# Mutating an antibody against a putative phage protein

The target is a putative phage protein (possible DNA packaging).

Target sequence: MITLEEVKTYMRIDSEDDDRKLSSLLFSAVSYMKNAVGSGLDSNDELYKLACCMLVCHWYENAGVTGKEDVLPLGINSIVTQLQGKYGGGTSEPREIK

Starting antibody Fv, numbered sequentially along each chain: VH: DVQLQESGPGLVKPSQSLSLTCTVTGYSISSENLQNWIRQFPGNKLEWMGYIFYTGYTDYNPSLKSRISITRDTSKNQFFLQLNSVTTEDTATYYCAILDANLFYWGQGTLVTVSA VL: DIVLTQSPTIMSVSPGEKVTLTCSASSSVGGSFFYWYQQKPGSSPKVWIYSTSNLASGVPARFSGSGSGTSYSLTISSMEAEDAASYFCLQVNSEPWTFGGGTKLELK

Structure prediction before any mutation:
Amino acid sequence: MITLEEVKTYMRIDSEDDDRKLSSLLFSAVSYMKNAVGSGLDSNDELYKLACCMLVCHWYENAGVTGKEDVLPLGINSIVTQLQGKYGGGTSEPREIK
Amino acid sequence: DVQLQESGPGLVKPSQSLSLTCTVTGYSISSENLQNWIRQFPGNKLEWMGYIFYTGYTDYNPSLKSRISITRDTSKNQFFLQLNSVTTEDTATYYCAILDANLFYWGQGTLVTVSA
Amino acid sequence: DIVLTQSPTIMSVSPGEKVTLTCSASSSVGGSFFYWYQQKPGSSPKVWIYSTSNLASGVPARFSGSGSGTSYSLTISSMEAEDAASYFCLQVNSEPWTFGGGTKLELK
């Protein structure tokens, strides 16, 4: 599983000042990747973890702009395509909701 | 099969603390998720109270920030709500809920009445 | 805070009629973070539509969801008696998470 420490190391952040904001962005990145790749995604996959870091960094640098189009970082679509090929992709089968 | 069950006292006196437990089965709260408390007032208005991240960090509704604490015990697969200095306005049905990507699992709710 | 405003507050609809419930947001909500809930008296809320347009398990195909940005809709193509309930929208795009005030849907 991706940790906050891994994200902060990737971003070269060494303070705790933005930990709440970074944690919220990390969950958004995790959610984006799980929804894009599908239920077969291994949360320990290093390419998945890299994609999460790239997404958090992207959204953090854009100051969490709400209501603007989410322009994805370069390379995210390629990573998603590779992971979809590895894990069966963003399957059309919906996840169960209760 | 994921199940969440709220437990705790159904009656609390004003100025005391409200404490609830969410017991989770069929799902690990150490997974990549958010563990939430949500309440529904008489008249059906819903309010998000706050969550604890799978990383252990918390975020609270500003309306409750000075009174609320959310904690967890991953070894028991439980998470907890504490709401201090309650008034009759805190009378509500309290739900625990887990958000995992786009899947939102809810407990059945427990009514807490704040009355002298 | 993102304020969700649901219109109308109460709607009475004859069997077989098309129903459209709306939810307006005070600022943009990403579609992946937008939910609809159904609640019947005496019961807990049930997730009805997730991520704007995906029906939860067991939800009849006559339901659909659509929208983006600040405008979202729940549609019932043909009203049935069991569809009489309260419907709430929820956004989890930005903290604090917020719910709409609900629309009570009644059968005429």

Every structure and effect described here is predicted, and none rests on measured binding.

## Round 1: heavy-chain L99I and A101K

My read on L99I with A101K is a large loss in predicted affinity. In the starting design, our baseline, these CDR-H3 residues rest against target F27 and K34, respectively. The mutant has no reliable pose. A lysine beside target K34 could repel it, and isoleucine's branching could disturb the fit, but the effects cannot be separated.

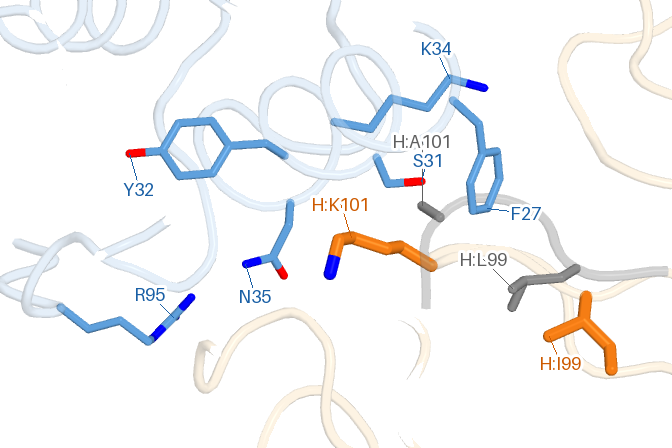
Heavy-chain L99I and A101K near target F27 and K34, with old side chains gray, new ones orange and target residues blue. The close-ups each come from a single predicted structure, whose polar contacts are dashed; the text follows the consensus of the predictions, so the two can differ.

## Round 2: heavy-chain L103S

Applied to this binder, L103S is predicted to be highly detrimental to binding. The leucine lies against target R95, whereas the serine variant cannot be placed with confidence. A small polar residue may leave CDR-H3 short of hydrophobic support.

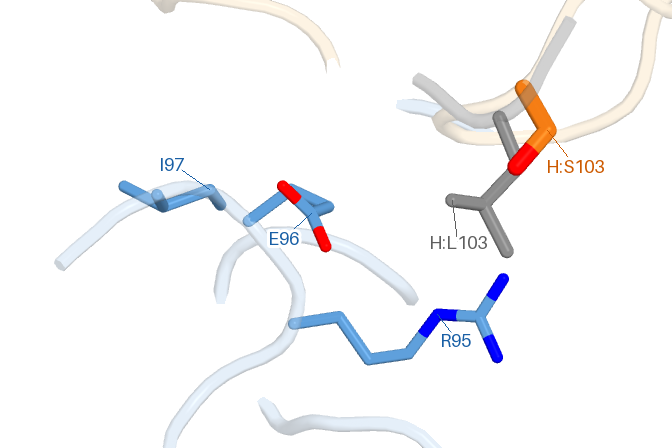
Heavy-chain L103S with target R95, E96 and I97.

## Round 3: heavy-chain T55P

With T55P, predicted association is strongly disfavored relative to the baseline. The threonine has no consistent target contact, yet the mutant's pose is uncertain. Proline restricts the backbone and might distort CDR-H2, where neighboring heavy-chain F53 and Y54 meet the target.

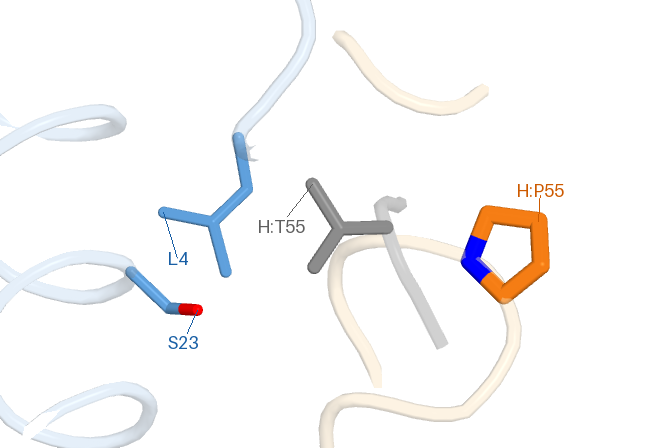
Heavy-chain T55P with target L4 and S23.

## Round 4: heavy-chain E32T and A101G

For E32T with A101G, I expect a steep drop in affinity. In CDR-H1, E32 touches target M1 and V30, hydrogen-bonds to target Y48, and holds target K34 through a salt bridge and a backbone hydrogen bond. No dependable pose emerges for the mutant. Threonine lacks glutamate's charge and reach, while glycine removes the methyl group beside target K34, so either could contribute.

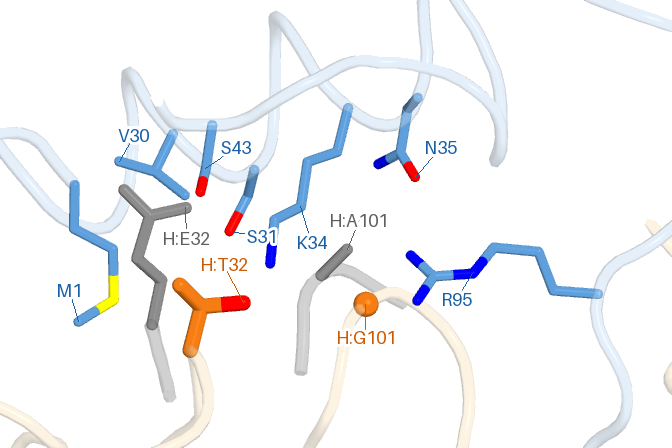
Heavy-chain E32T and A101G, overlaid on the earlier pose, near target M1, V30 and K34.

## Round 5: heavy-chain Y54L

Y54L is predicted to be detrimental to binding. The tyrosine hydrogen-bonds to the backbone of target I2, which a leucine side chain cannot do. The mutant's placement is unreliable, but losing that donor and its aromatic ring is a plausible cause.

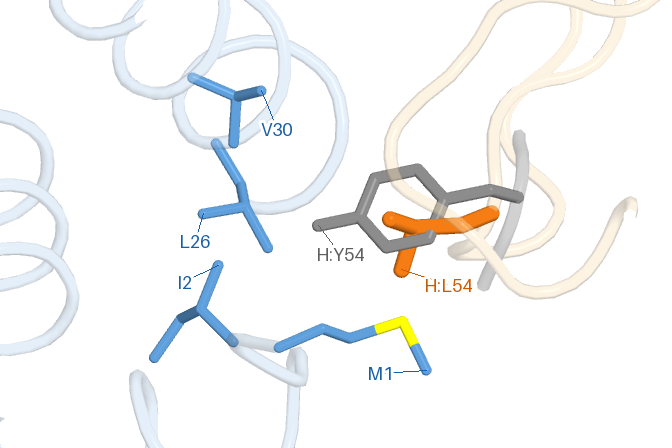
Heavy-chain Y54L with target M1, I2, L26 and V30.

## Round 6: heavy-chain L103Y

For the binder carrying L103Y, predicted association is on par with the baseline. Tyrosine keeps the contact with target R95, extends to target E93 and P94, and hydrogen-bonds to the E93 backbone. The light chain also picks up target K68 and E96. More contacts bring no clear benefit here, so leucine stays.

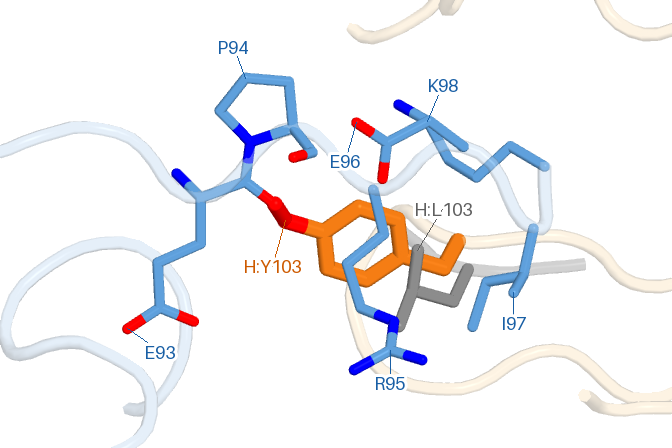
Heavy-chain L103Y with target E93 through K98.

## Round 7: heavy-chain Q35L and light-chain S94Y

My read on Q35L with S94Y is a probable gain in affinity. Neither position contacts the target consistently, before or after, so contacts do not explain it. The larger tyrosine or more hydrophobic leucine might steady the antibody's loops. Both mutations enter the baseline.

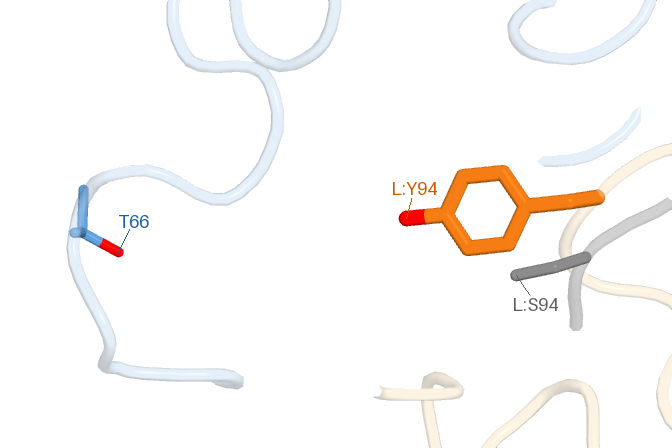
Light-chain S94Y with target T66.

## Round 8: heavy-chain E32R

Applied to the new baseline, E32R is predicted to harm binding severely. The glutamate pairs with target K34 and hydrogen-bonds to target Y48; with arginine, no credible pose is found. This single mutation shows that the position matters, probably because a long, positive side chain suits neither the space nor the nearby lysine.

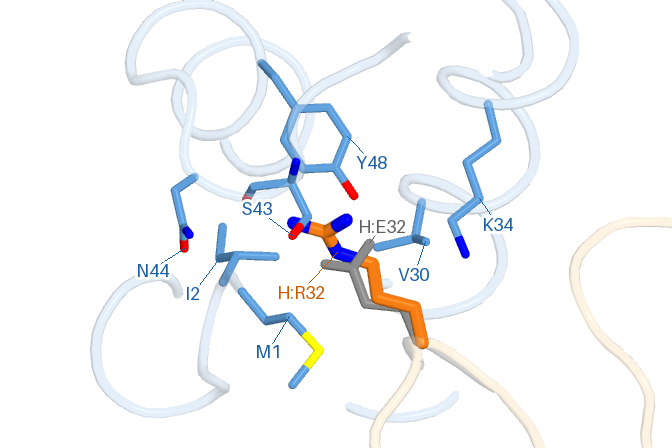
Heavy-chain E32R, overlaid on the earlier pose, near target K34 and Y48.

## Round 9: heavy-chain Y54W and A101Y

With Y54W and A101Y, predicted association is disfavored relative to the baseline. Tryptophan retains the contact with target M1 and the hydrogen bond to target I2, adding target L26, F27 and V30. The new tyrosine reaches beyond target S31 and K34 to N35. However, the pose shifts: heavy-chain Y57 gains target L4, while heavy-chain F53 loses target L26. The added bulk may displace the antibody.

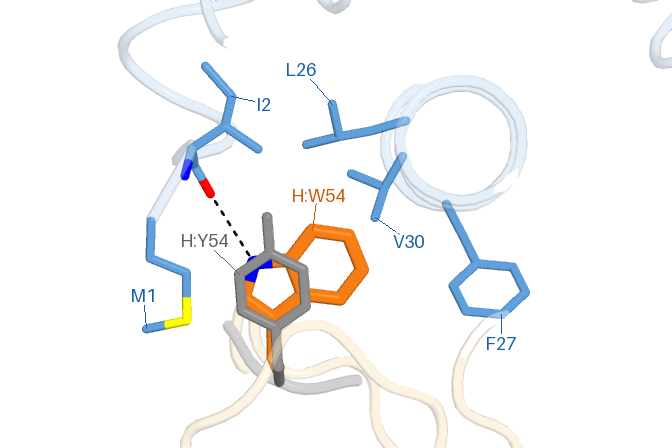
Heavy-chain Y54W with target M1, I2, L26, F27 and V30.

## Round 10: heavy-chain N102S

For N102S, I expect no real difference in affinity. Asparagine and serine both merely graze target N35, so this position seems to contribute little. The baseline keeps asparagine.

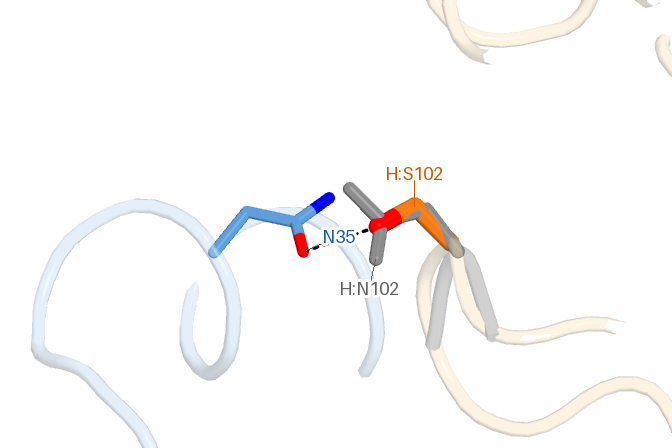
Heavy-chain N102S with target N35.

## Round 11: heavy-chain S31R and Y54N

Together, S31R and Y54N are predicted to be very damaging to binding. In the baseline, the serine brushes target M1, while the tyrosine rests on it and hydrogen-bonds to target I2. The mutant has no trustworthy pose. Asparagine may be too short to replace tyrosine, and arginine adds positive charge near target K34.

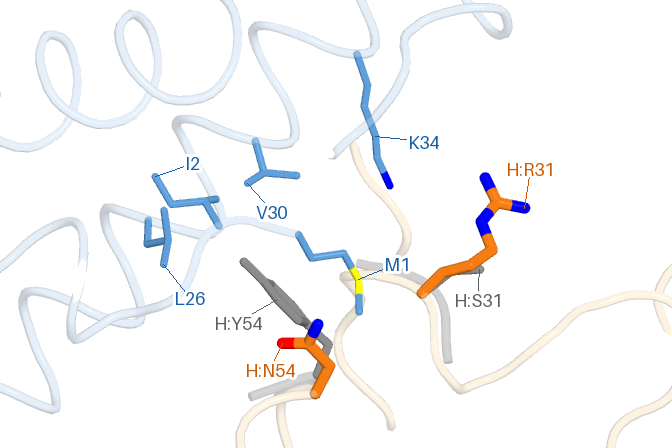
Heavy-chain S31R and Y54N, overlaid on the earlier pose, near target M1, I2 and K34.

## Round 12: heavy-chain Y57F and light-chain G30E

For the binder carrying Y57F and G30E, predicted association is favored over the baseline. Phenylalanine still lies against target D19, R20 and S23 but gives up tyrosine's hydrogen bond to the R20 backbone, suggesting that the ring is enough. The glutamate lightly touches target G67, where glycine had no stable contact. Neither mutation can be credited alone, and both are carried forward.

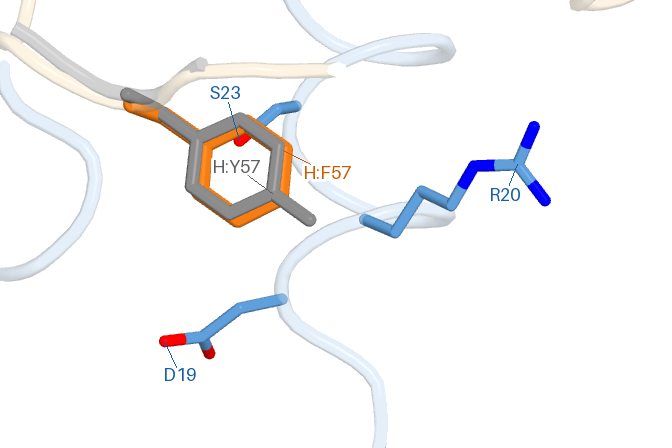
Heavy-chain Y57F with target D19, R20 and S23.

## Round 13: light-chain P96S

My read on P96S is a probable loss in affinity. Proline's faint contact with target R20 disappears, although light-chain F33 gains target F27 and light-chain Y94 gains packing and a backbone hydrogen bond with target S24. Proline's main role may be to hold CDR-L3 in shape.

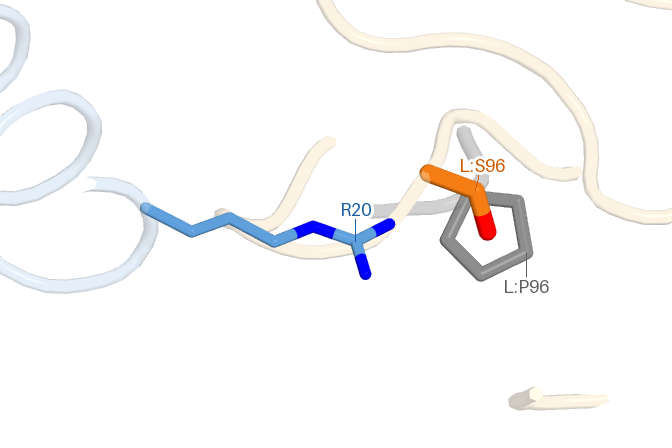
Light-chain P96S with target R20.

## Round 14: heavy-chain E32D and N33S

Applied together, E32D and N33S are predicted to weaken binding sharply. Aspartate hydrogen-bonds to target Y48 and forms a salt bridge with target K34, which glutamate lacks in the current baseline. Yet it loses the packing on Y48 and the backbone hydrogen bond to K34. Serine drops a slight contact with target F27, heavy-chain F53 loses target S23, and light-chain Y94 gains target V65. Glutamate's length may matter as well as its charge, though N33S could be responsible.

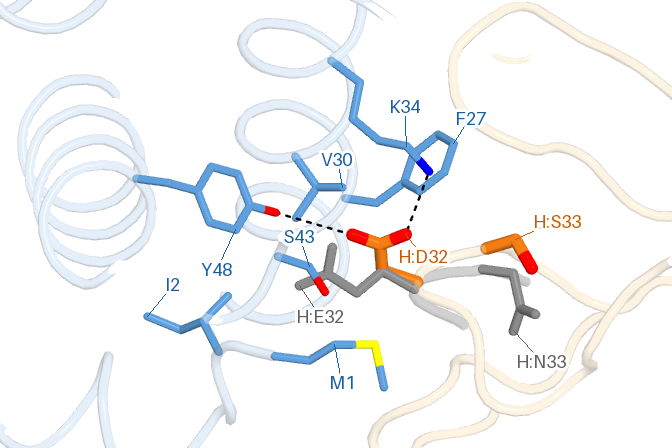
Heavy-chain E32D and N33S near target F27, K34 and Y48.

## Round 15: heavy-chain S30D

With S30D, predicted association is favored over the baseline. Both side chains only skim target M1, but heavy-chain E32 regains its packing against target K34. Aspartate may settle CDR-H1 or complement the positive charge nearby. It joins the baseline.

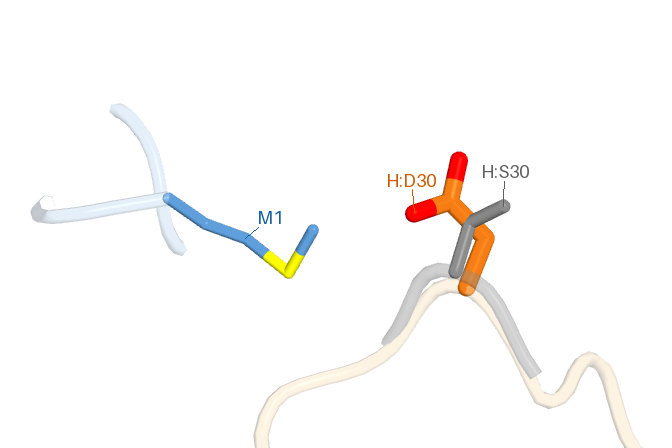
Heavy-chain S30D with target M1.

## Round 16: heavy-chain L99N and light-chain G31L

For L99N with G31L, I expect lower affinity. The heavy-chain leucine packs against target F27, whereas asparagine scarcely reaches it, and the pose moves. Light-chain position 31 has no lasting target contact either way. A polar amide is probably a poorer partner for the ring, but replacing the flexible glycine could also cost something.

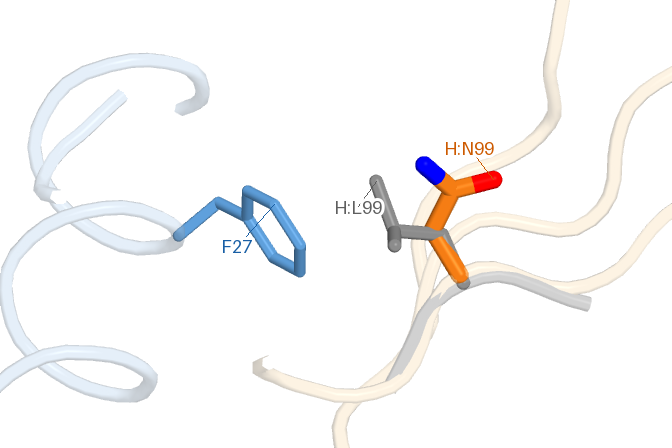
Heavy-chain L99N with target F27.

## Round 17: light-chain G31L and P96S

The pairing of G31L and P96S is predicted to be detrimental to binding. Leucine gains a glancing contact with target G67, while neither residue at position 96 holds a target contact. The pose shifts, and light-chain Y94 again forms a backbone hydrogen bond with target S24. Since P96S was already unfavorable alone, G31L's share is unclear.

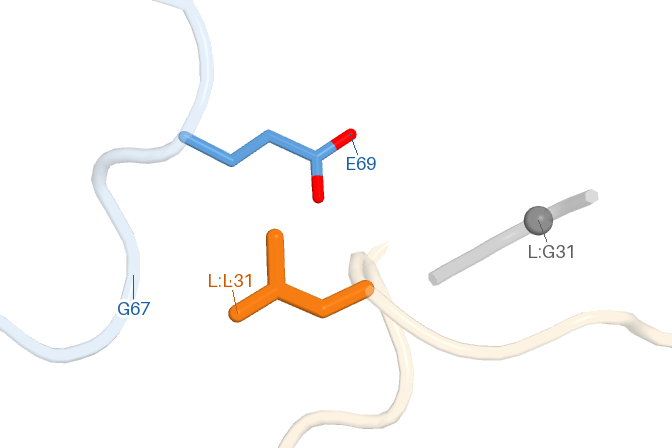
Light-chain G31L near target G67 and E69, with the old binder overlaid on the new pose.

## Round 18: heavy-chain N102S and L103I

With N102S and L103I, predicted association matches the baseline. Position 102 still grazes target N35. Isoleucine brushes target E96, where leucine now has no firm contact, and heavy-chain E32 loses its packing on target K34. Tolerance of isoleucine and tyrosine, but not serine, suggests that position 103 needs hydrophobic bulk more than a particular contact. Neither mutation is kept.

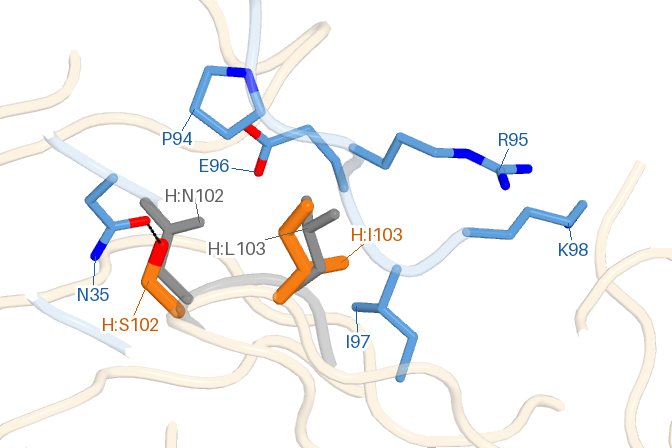
Heavy-chain N102S and L103I near target N35, R95 and E96.

## The final design

The best design comes from round 15 and carries heavy-chain S30D, Q35L and Y57F with light-chain G30E and S94Y. It is predicted to bind far better than the starting antibody, and its interface is modelled with confidence.

Final sequence: VH: DVQLQESGPGLVKPSQSLSLTCTVTGYSIDSENLLNWIRQFPGNKLEWMGYIFYTGFTDYNPSLKSRISITRDTSKNQFFLQLNSVTTEDTATYYCAILDANLFYWGQGTLVTVSA VL: DIVLTQSPTIMSVSPGEKVTLTCSASSSVEGSFFYWYQQKPGSSPKVWIYSTSNLASGVPARFSGSGSGTSYSLTISSMEAEDAASYFCLQVNYEPWTFGGGTKLELK

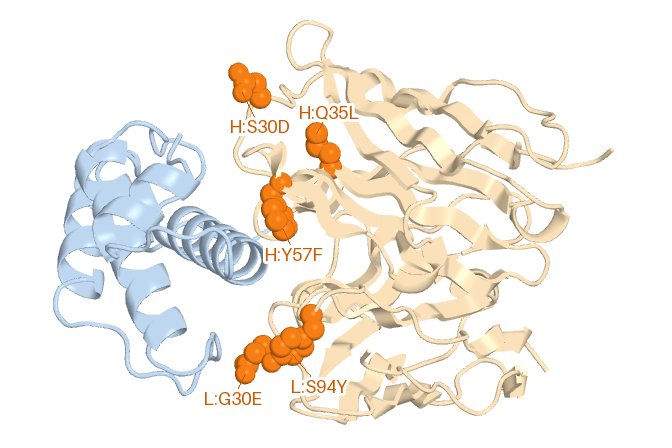
The final complex, with the target pale blue, the binder pale orange and side chains that differ from the start as orange spheres.

## What this target wants

The predictions favor an interface carried by the heavy chain, with hydrophobic side chains over the target's helical face. Heavy-chain L34, F53 and L99 cover target F27, while heavy-chain F57 lies across target D19, R20 and S23 and needs no hydroxyl. Tyrosine is preferred at heavy-chain 54, where it packs and hydrogen-bonds at target M1 and I2.

Acidic residues suit the target's basic ones: heavy-chain D59 pairs with target R20, and heavy-chain D100 with target K34. Glutamate is favored at heavy-chain 32, fitting among target M1, V30, K34 and Y48, with aspartate nearby at heavy-chain 30. Alanine remains the best-supported choice at heavy-chain 101, although its replacements were only tried alongside other mutations.

The predictions argue against added positive charge near target K34, serine in place of a bulky residue at heavy-chain 103, introducing proline at heavy-chain 55, and removing it at light-chain 96. Extra contacts alone do not ensure a predicted gain, and the favored mutations largely preserve the central packing while adjusting its surroundings.